Student: The target is an archaeal GTP-binding protein: MIEPRRLKTKICLVGEHAVGKTSLIRRYVLDEFDDRYIVTLGAKVSKKEMDITTPDGVPVHMDMTIWDIMGSKGFRELLREAYFHGAQGILAACDLTRYETLEDLDSWVESVFRTVGEIPVVFAVNKCDLKDQGTFGEEQIKLAVEGFDSAWYLTSAKTGENVEALFRALASIIARSTLGK

The starting minibinder is: NEEEIIEILEKMKEYSEVLVGLLRFIYRLWKKVQNSGGDDAEDYKMVIGFLILWAKVIIEELFRLRSRYNELVQ

Backbone model:
Amino acid sequence: MIEPRRLKTKICLVGEHAVGKTSLIRRYVLDEFDDRYIVTLGAKVSKKEMDITTPDGVPVHMDMTIWDIMGSKGFRELLREAYFHGAQGILAACDLTRYETLEDLDSWVESVFRTVGEIPVVFAVNKCDLKDQGTFGEEQIKLAVEGFDSAWYLTSAKTGENVEALFRALASIIARSTLGK
Amino acid sequence: NEEEIIEILEKMKEYSEVLVGLLRFIYRLWKKVQNSGGDDAEDYKMVIGFLILWAKVIIEELFRLRSRYNELVQ
Repeated sequence: MIEPRRLKTKICLVGEHAVGKTSLIRRYVLDEFDDRYIVTLGAKVSKKEMDITTPDGVPVHMDMTIWDIMGSKGFRELLREAYFHGAQGILAACDLTRYETLEDLDSWVESVFRTVGEIPVVFAVNKCDLKDQGTFGEEQIKLAVEGFDSAWYLTSAKTGENVEALFRALASIIARSTLGK
Repeated sequence: NEEEIIEILEKMKEYSEVLVGLLRFIYRLWKKVQNSGGDDAEDYKMVIGFLILWAKVIIEELFRLRSRYNELVQ
């Protein structure tokens, strides 16, 4: 146990346009793999390394590649299976100031599950720095995510609130799932 | 059925251009693999592997569009 287990993972960020997915990544990650052309193709790729401990106490060094999925509806449909292929976790984001983005999360997560099976998911309710413009509260969030039995976080890419916690929670769940316990 | 043929040809052109750009990006990442050591090189290789899958999907769609084109021009 002197040396941690090393994992390389792919996660996908999903959610409607303009919920702040790119800003969450930029707040958390300084390094990007992406080329301007891959952004045109409908995704950006970033990398984050972190050290975590599974719930069973196993130390893990994780290399997480973070795929920010964007692009036109038609092109995303063509590449849908390839977007999600090999994903080991999902970060599903919505916008506190736009209730419909919360409602859309089910279809985003179900689309991934249909493609790659049930994998860990964590929810980001972004733009919590704009609480006075909020359109829903904790009860609606809990109802929306209840079917997935998953954690959720009020986040702000602007202030950094809960951004690290969001990514670390997903990493911990992925590590537990990948390592069996 | 000239409208459908035009649409197919326009899609084939668009997807071919996207494929060329994707392959250029894969090449740039491969150069980073050659200039990187150990763990960083493996990260680039993993991303390249996923992008090759994207390229495969686009190529398969181009073949499907070509088949549909051939069907329509008979």

All structures and binding outcomes here are computed predictions, not measurements.

The first design makes the binder changes R28P, L29G and D43E. R28 forms a salt bridge with target D35, L29 grazes target F33, and D43 pairs with target K8 and K47. What happens?

Tutor: The calculation strongly disfavors it and gives no reliable complex, so the start remains our baseline. Proline and glycine side by side may disrupt the first helix, though no change is isolated.

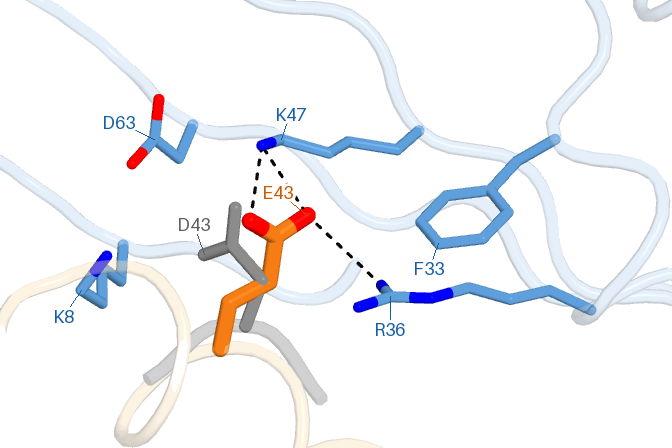
D43E near target K8, K47 and D63, with the old side chain gray, the new one orange and target residues blue. Each close-up shows one of several predicted models, with close polar atoms joined by dashes; the discussion ignores those that don't recur across predictions.

Student: What about F25M? In the first helix, F25 rests against target D34, D35 and I38.

Tutor: It is disfavored, and the binder's placement becomes uncertain. That target loop probably prefers a broad ring to a flexible chain.

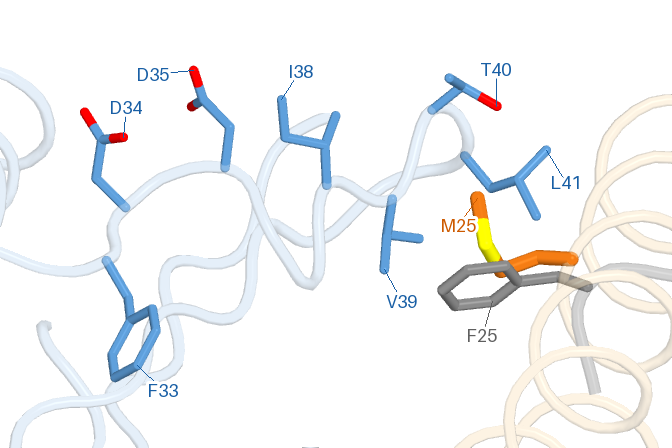
F25M beside target F33, D34, D35 and I38.

Student: And F50W, in the second helix? F50 sits among target K10, W67, H85 and G86.

Tutor: This is heavily disfavored, with no dependable structure to inspect. Tryptophan may be too large for the space phenylalanine fills.

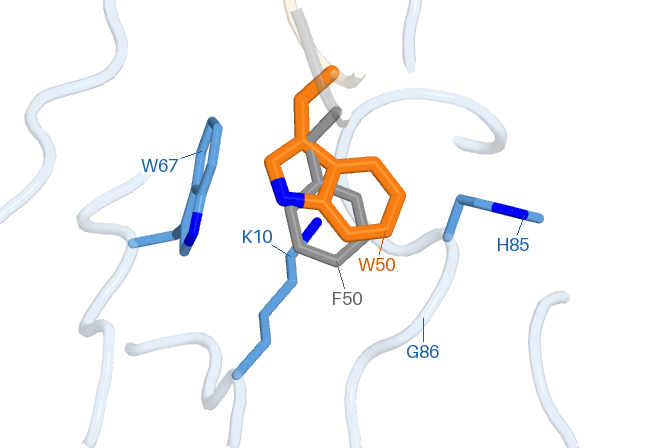
F50W among target K10, W67, H85 and G86.

Student: Next come V18G, G21Q and W54M. V18 touches target L41 and F75, G21 skims target Y37, and W54 contacts target L41, A43, W67, L79, A82 and Y83.

Tutor: The calculation has no real preference, so the baseline stays. G18 hardly reaches the target and M54 loses target L41 and A43, while Q21 hydrogen-bonds to target T40. Gains and losses may cancel.

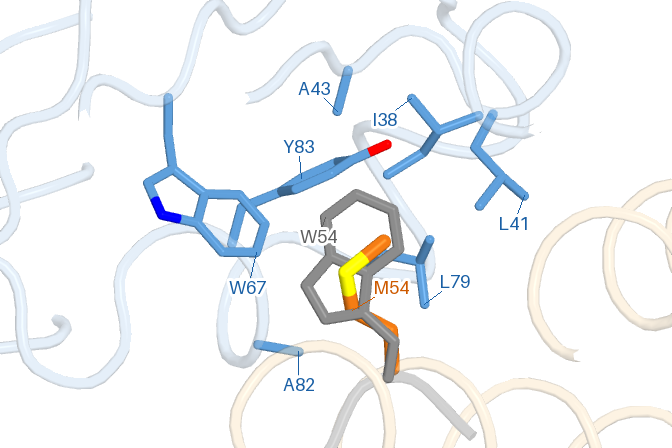
W54M with target L41, A43, W67, L79, A82 and Y83.

Student: How about E17D, L22M and M46F? E17 has no lasting contact, L22 meets target L41, and M46 meets target T65.

Tutor: This design is favored and becomes the baseline. F46 spreads across target strand residues K8, T9, K10 and T65, while D17 only brushes target T40 and M22 loosens on target L41. The ring plausibly helps by covering the lysines' hydrocarbon stems, but the changes are judged together.

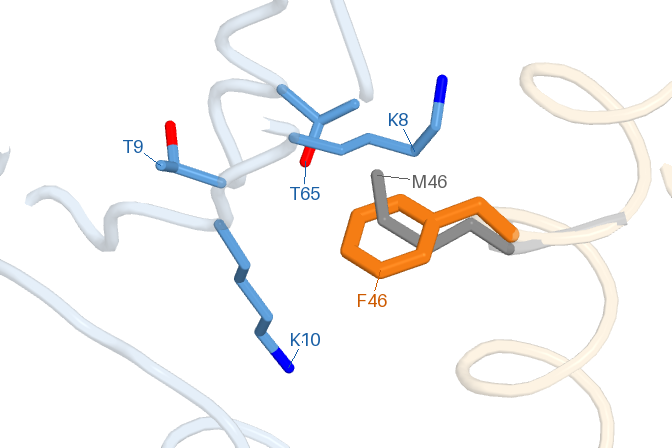
M46F against target K8, T9, K10 and T65.

Student: Now take M22L and D43L. M22 just grazes target L41, and D43 bridges to target K8 and K47 near the acidic E49 and D63.

Tutor: The calculation favors the pair, and both carry forward. L22 regains its packing on target L41, and L43 lies against target K8, K47, D63 and T65. Restored packing or reduced charge repulsion could be responsible.

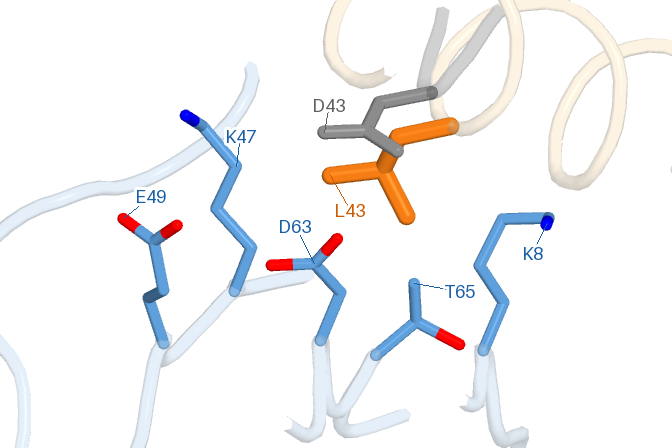
D43L among target K8, K47, E49, D63 and T65.

Student: What does V18G do alone? V18 still leans on target L41 and F75.

Tutor: It is favored and joins the baseline. G18 scarcely touches either residue, but binder W54 gains contact with target L79, and binder I58 with target F75. Removing bulk may let the second helix settle closer.

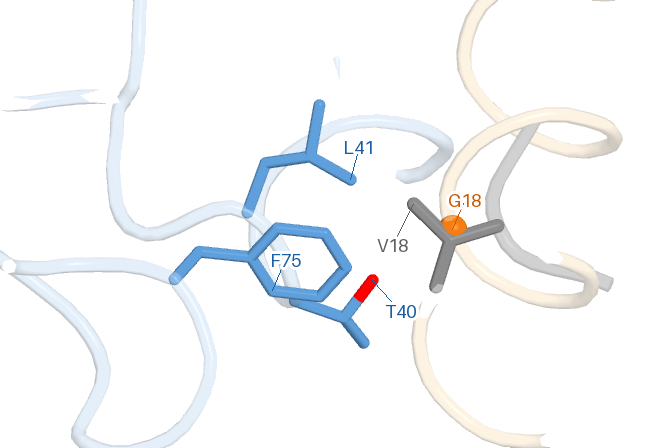
V18G near target T40, L41 and F75.

Student: Consider L22Y with L43F. L22 contacts target L41, and L43 now contacts target K47 and D63.

Tutor: They are strongly disfavored. Y22 hydrogen-bonds to the backbone of target L41 and reaches L79, while F43 meets target K47 and T65. However, binder R24 loses target Y37, and binder F25 loses target D34 and D35. The larger rings may lever the binder off that loop.

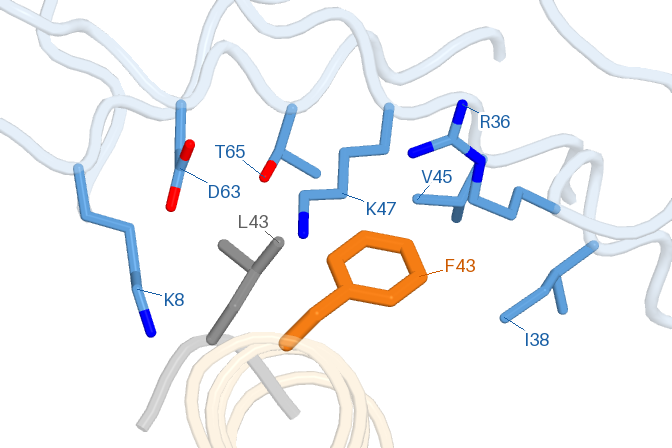
L43F near target K8, K47, D63 and T65.

Student: What of E14L, G21Y and L51Y? E14 lightly touches target G74 and F75, G21 skims target Y37, and L51 rests on target W67.

Tutor: The calculation disfavors this by a wide margin and cannot place the binder reliably. Either tyrosine might crowd the interface, but there are no contacts to confirm it.

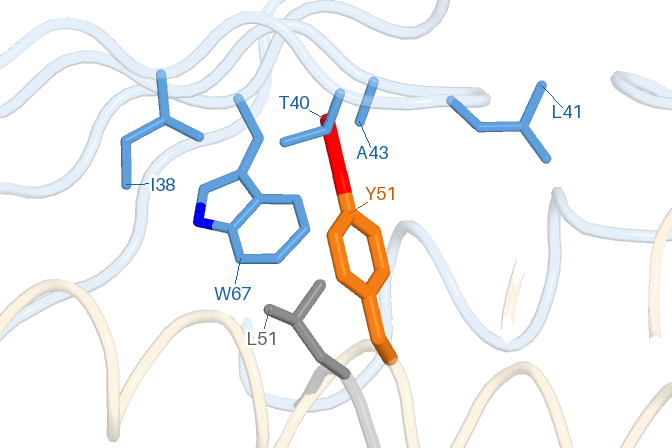
L51Y near target I38, L41, A43 and W67.

Student: And F46T with E61M? F46 covers target K8, T9, K10 and T65, and E61 touches target L78.

Tutor: That pair is sharply disfavored, leaving no trustworthy pose. Threonine is small and a poor helix former, so it may be the cause, though E61M could contribute.

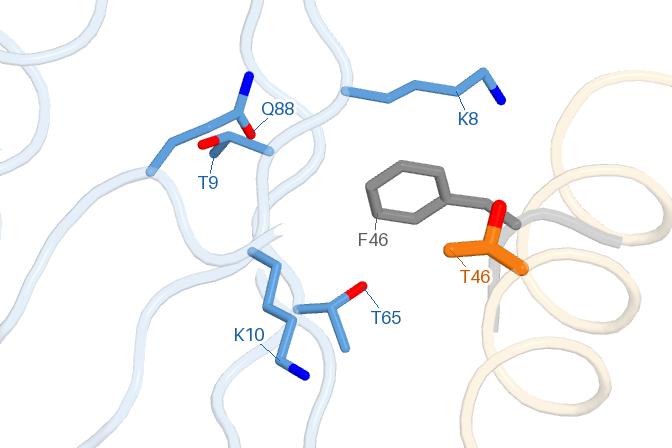
F46T beside target K8, T9, K10 and T65.

Student: How do L29I and L53Q fare? L29 lies against target F33, and L53 against target A82 and H85.

Tutor: They come out about level, so the baseline holds. I29 keeps target F33, while Q53 makes no persistent contact. The packing at binder position 53 seems dispensable here.

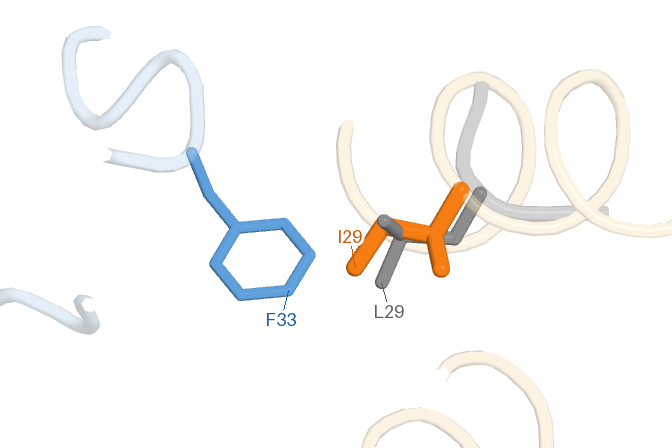
L29I beside target F33.

Student: Next are F25G, D39E and E61P. F25 now spans target F33, D34, D35, Y37 and I38, D39 forms a salt bridge with target R6, and E61 meets target L78.

Tutor: The design is heavily disfavored, and its position on the target is unresolved. Removing the ring and putting proline in a helix are both plausible causes.

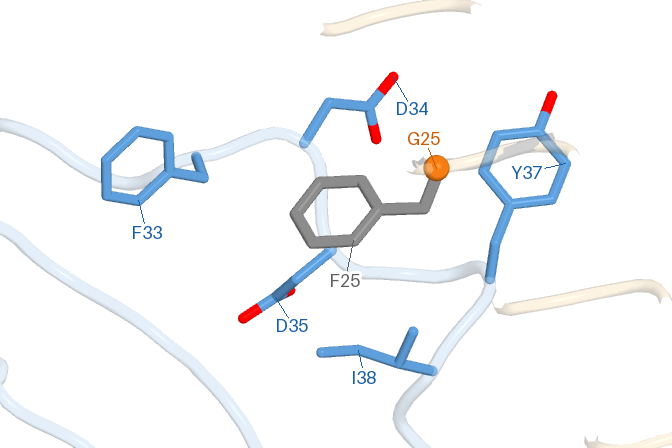
F25G laid onto the baseline's pose, with target F33, D34, D35, Y37 and I38.

Student: What about Y44F, F46L and L53F? Y44 touches target F33, F46 covers target K8 through K10 and T65, and L53 meets target A82 and H85.

Tutor: The calculation strongly disfavors them. F44 and F53 keep those partners, but L46 merely grazes target K8, and binder F25 loses target F33 and D34. Lost coverage of the strands is a likely contributor.

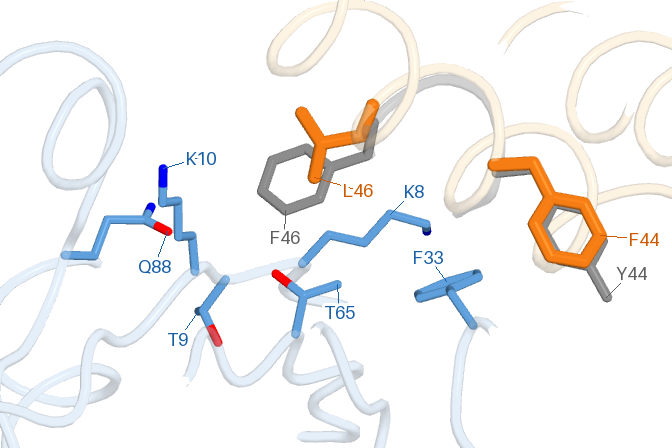
F46L and Y44F with target K8, T9, K10, F33 and T65.

Student: And D40N? D40 sits near the likewise negative target E49.

Tutor: It is neither favored nor disfavored, and is not kept. N40 hardly touches target E49, and the repulsion it removes is probably minor.

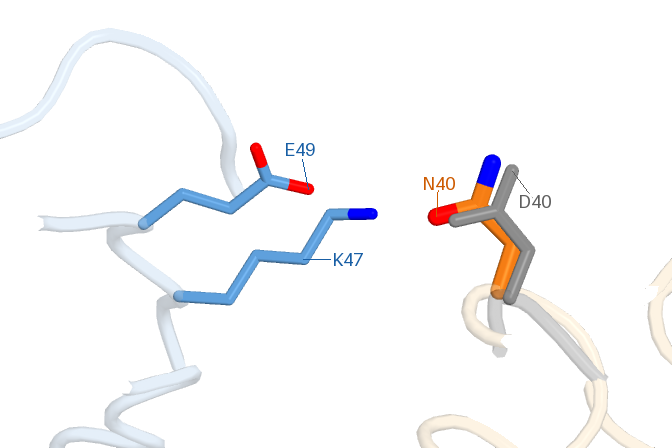
D40N near target K47 and E49.

Student: Suppose L43D restores the aspartate, where L43 contacts target K47 and D63?

Tutor: The result is essentially a tie, so L43 stays. D43 recovers salt bridges with target K8 and K47 but lies near target E49 and D63, so attraction and repulsion may balance. This suggests M22L mattered more in the earlier pair, although the baseline has since changed.

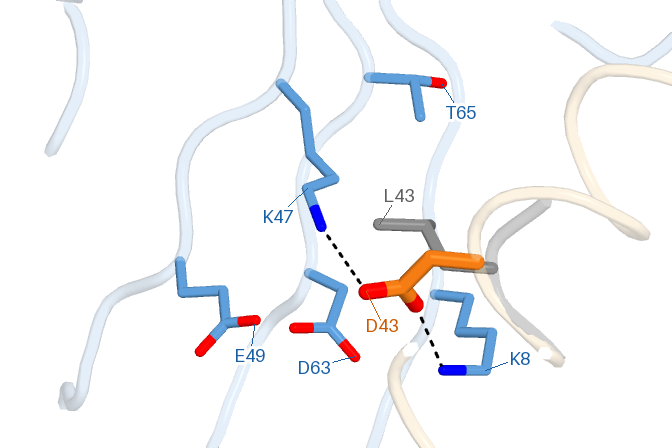
L43D among target K8, K47, E49, D63 and T65.

Student: What does R24L do? R24 rests on target Y37.

Tutor: The calculation is indifferent, and R24 remains. Leucine also lies against target Y37, so this contact apparently needs no charge.

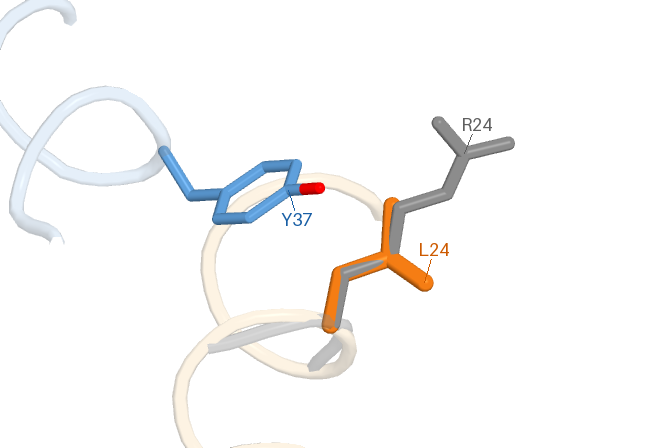
R24L beside target Y37.

Student: How about F25E, F46I and L53Q? F25 covers the target loop between F33 and I38, F46 covers target K8 through K10 and T65, and L53 touches target A82 and H85.

Tutor: It is disfavored by a large margin. E25 keeps only target Y37 and I38, I46 only target K8, and Q53 just brushes target H85. Since L53Q is tolerated alongside L29I, the lost rings are the likelier cause, and target D34 and D35 may also repel the glutamate.

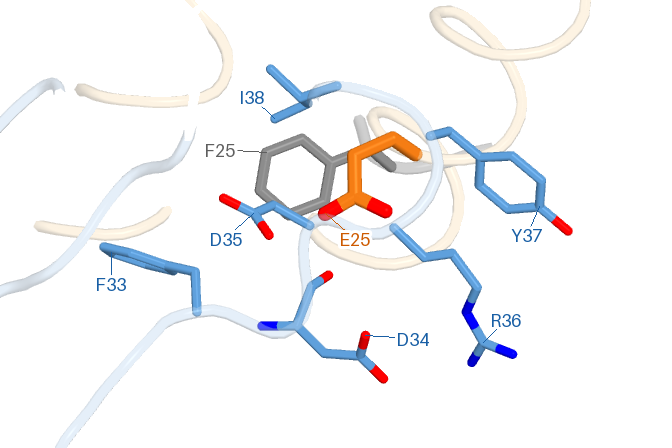
F25E with target F33, D34, D35, Y37 and I38.

Student: Which design comes out best, and what does this target want?

Tutor: The design carrying E17D, V18G, D43L and M46F is strongly favored over the start, with a confidently predicted interface: NEEEIIEILEKMKEYSDGLVGLLRFIYRLWKKVQNSGGDDAELYKFVIGFLILWAKVIIEELFRLRSRYNELVQ

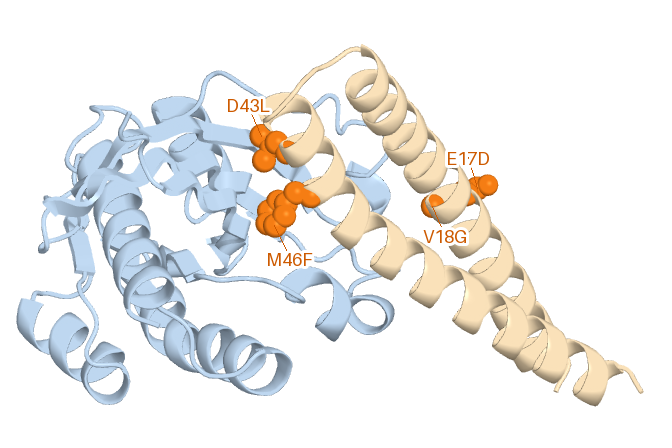
The final complex, with the target pale blue, the binder pale orange and side chains differing from the start as orange spheres.

The predictions favor phenylalanine at binder position 25 against the target's F33 to I38 loop, at 46 across its strands, and at 50 beside its W67. Single changes support F25 and F50, whereas the case for F46 rests on combined changes. They also favor glycine over valine at binder position 18, and probably leucine at 22.

Binder W54 fills a broad hydrophobic patch, though methionine is tolerated there in one combination. Binder positions 24, 40 and 43 accept either the charged or the neutral residue compared singly, and 53 appears permissive.

The calculation disfavors tryptophan at 50 and designs that remove the rings at 25 or 46. With less certainty about individual changes, it also disfavors proline within the helices and added aromatic bulk at 21, 22, 43 or 51.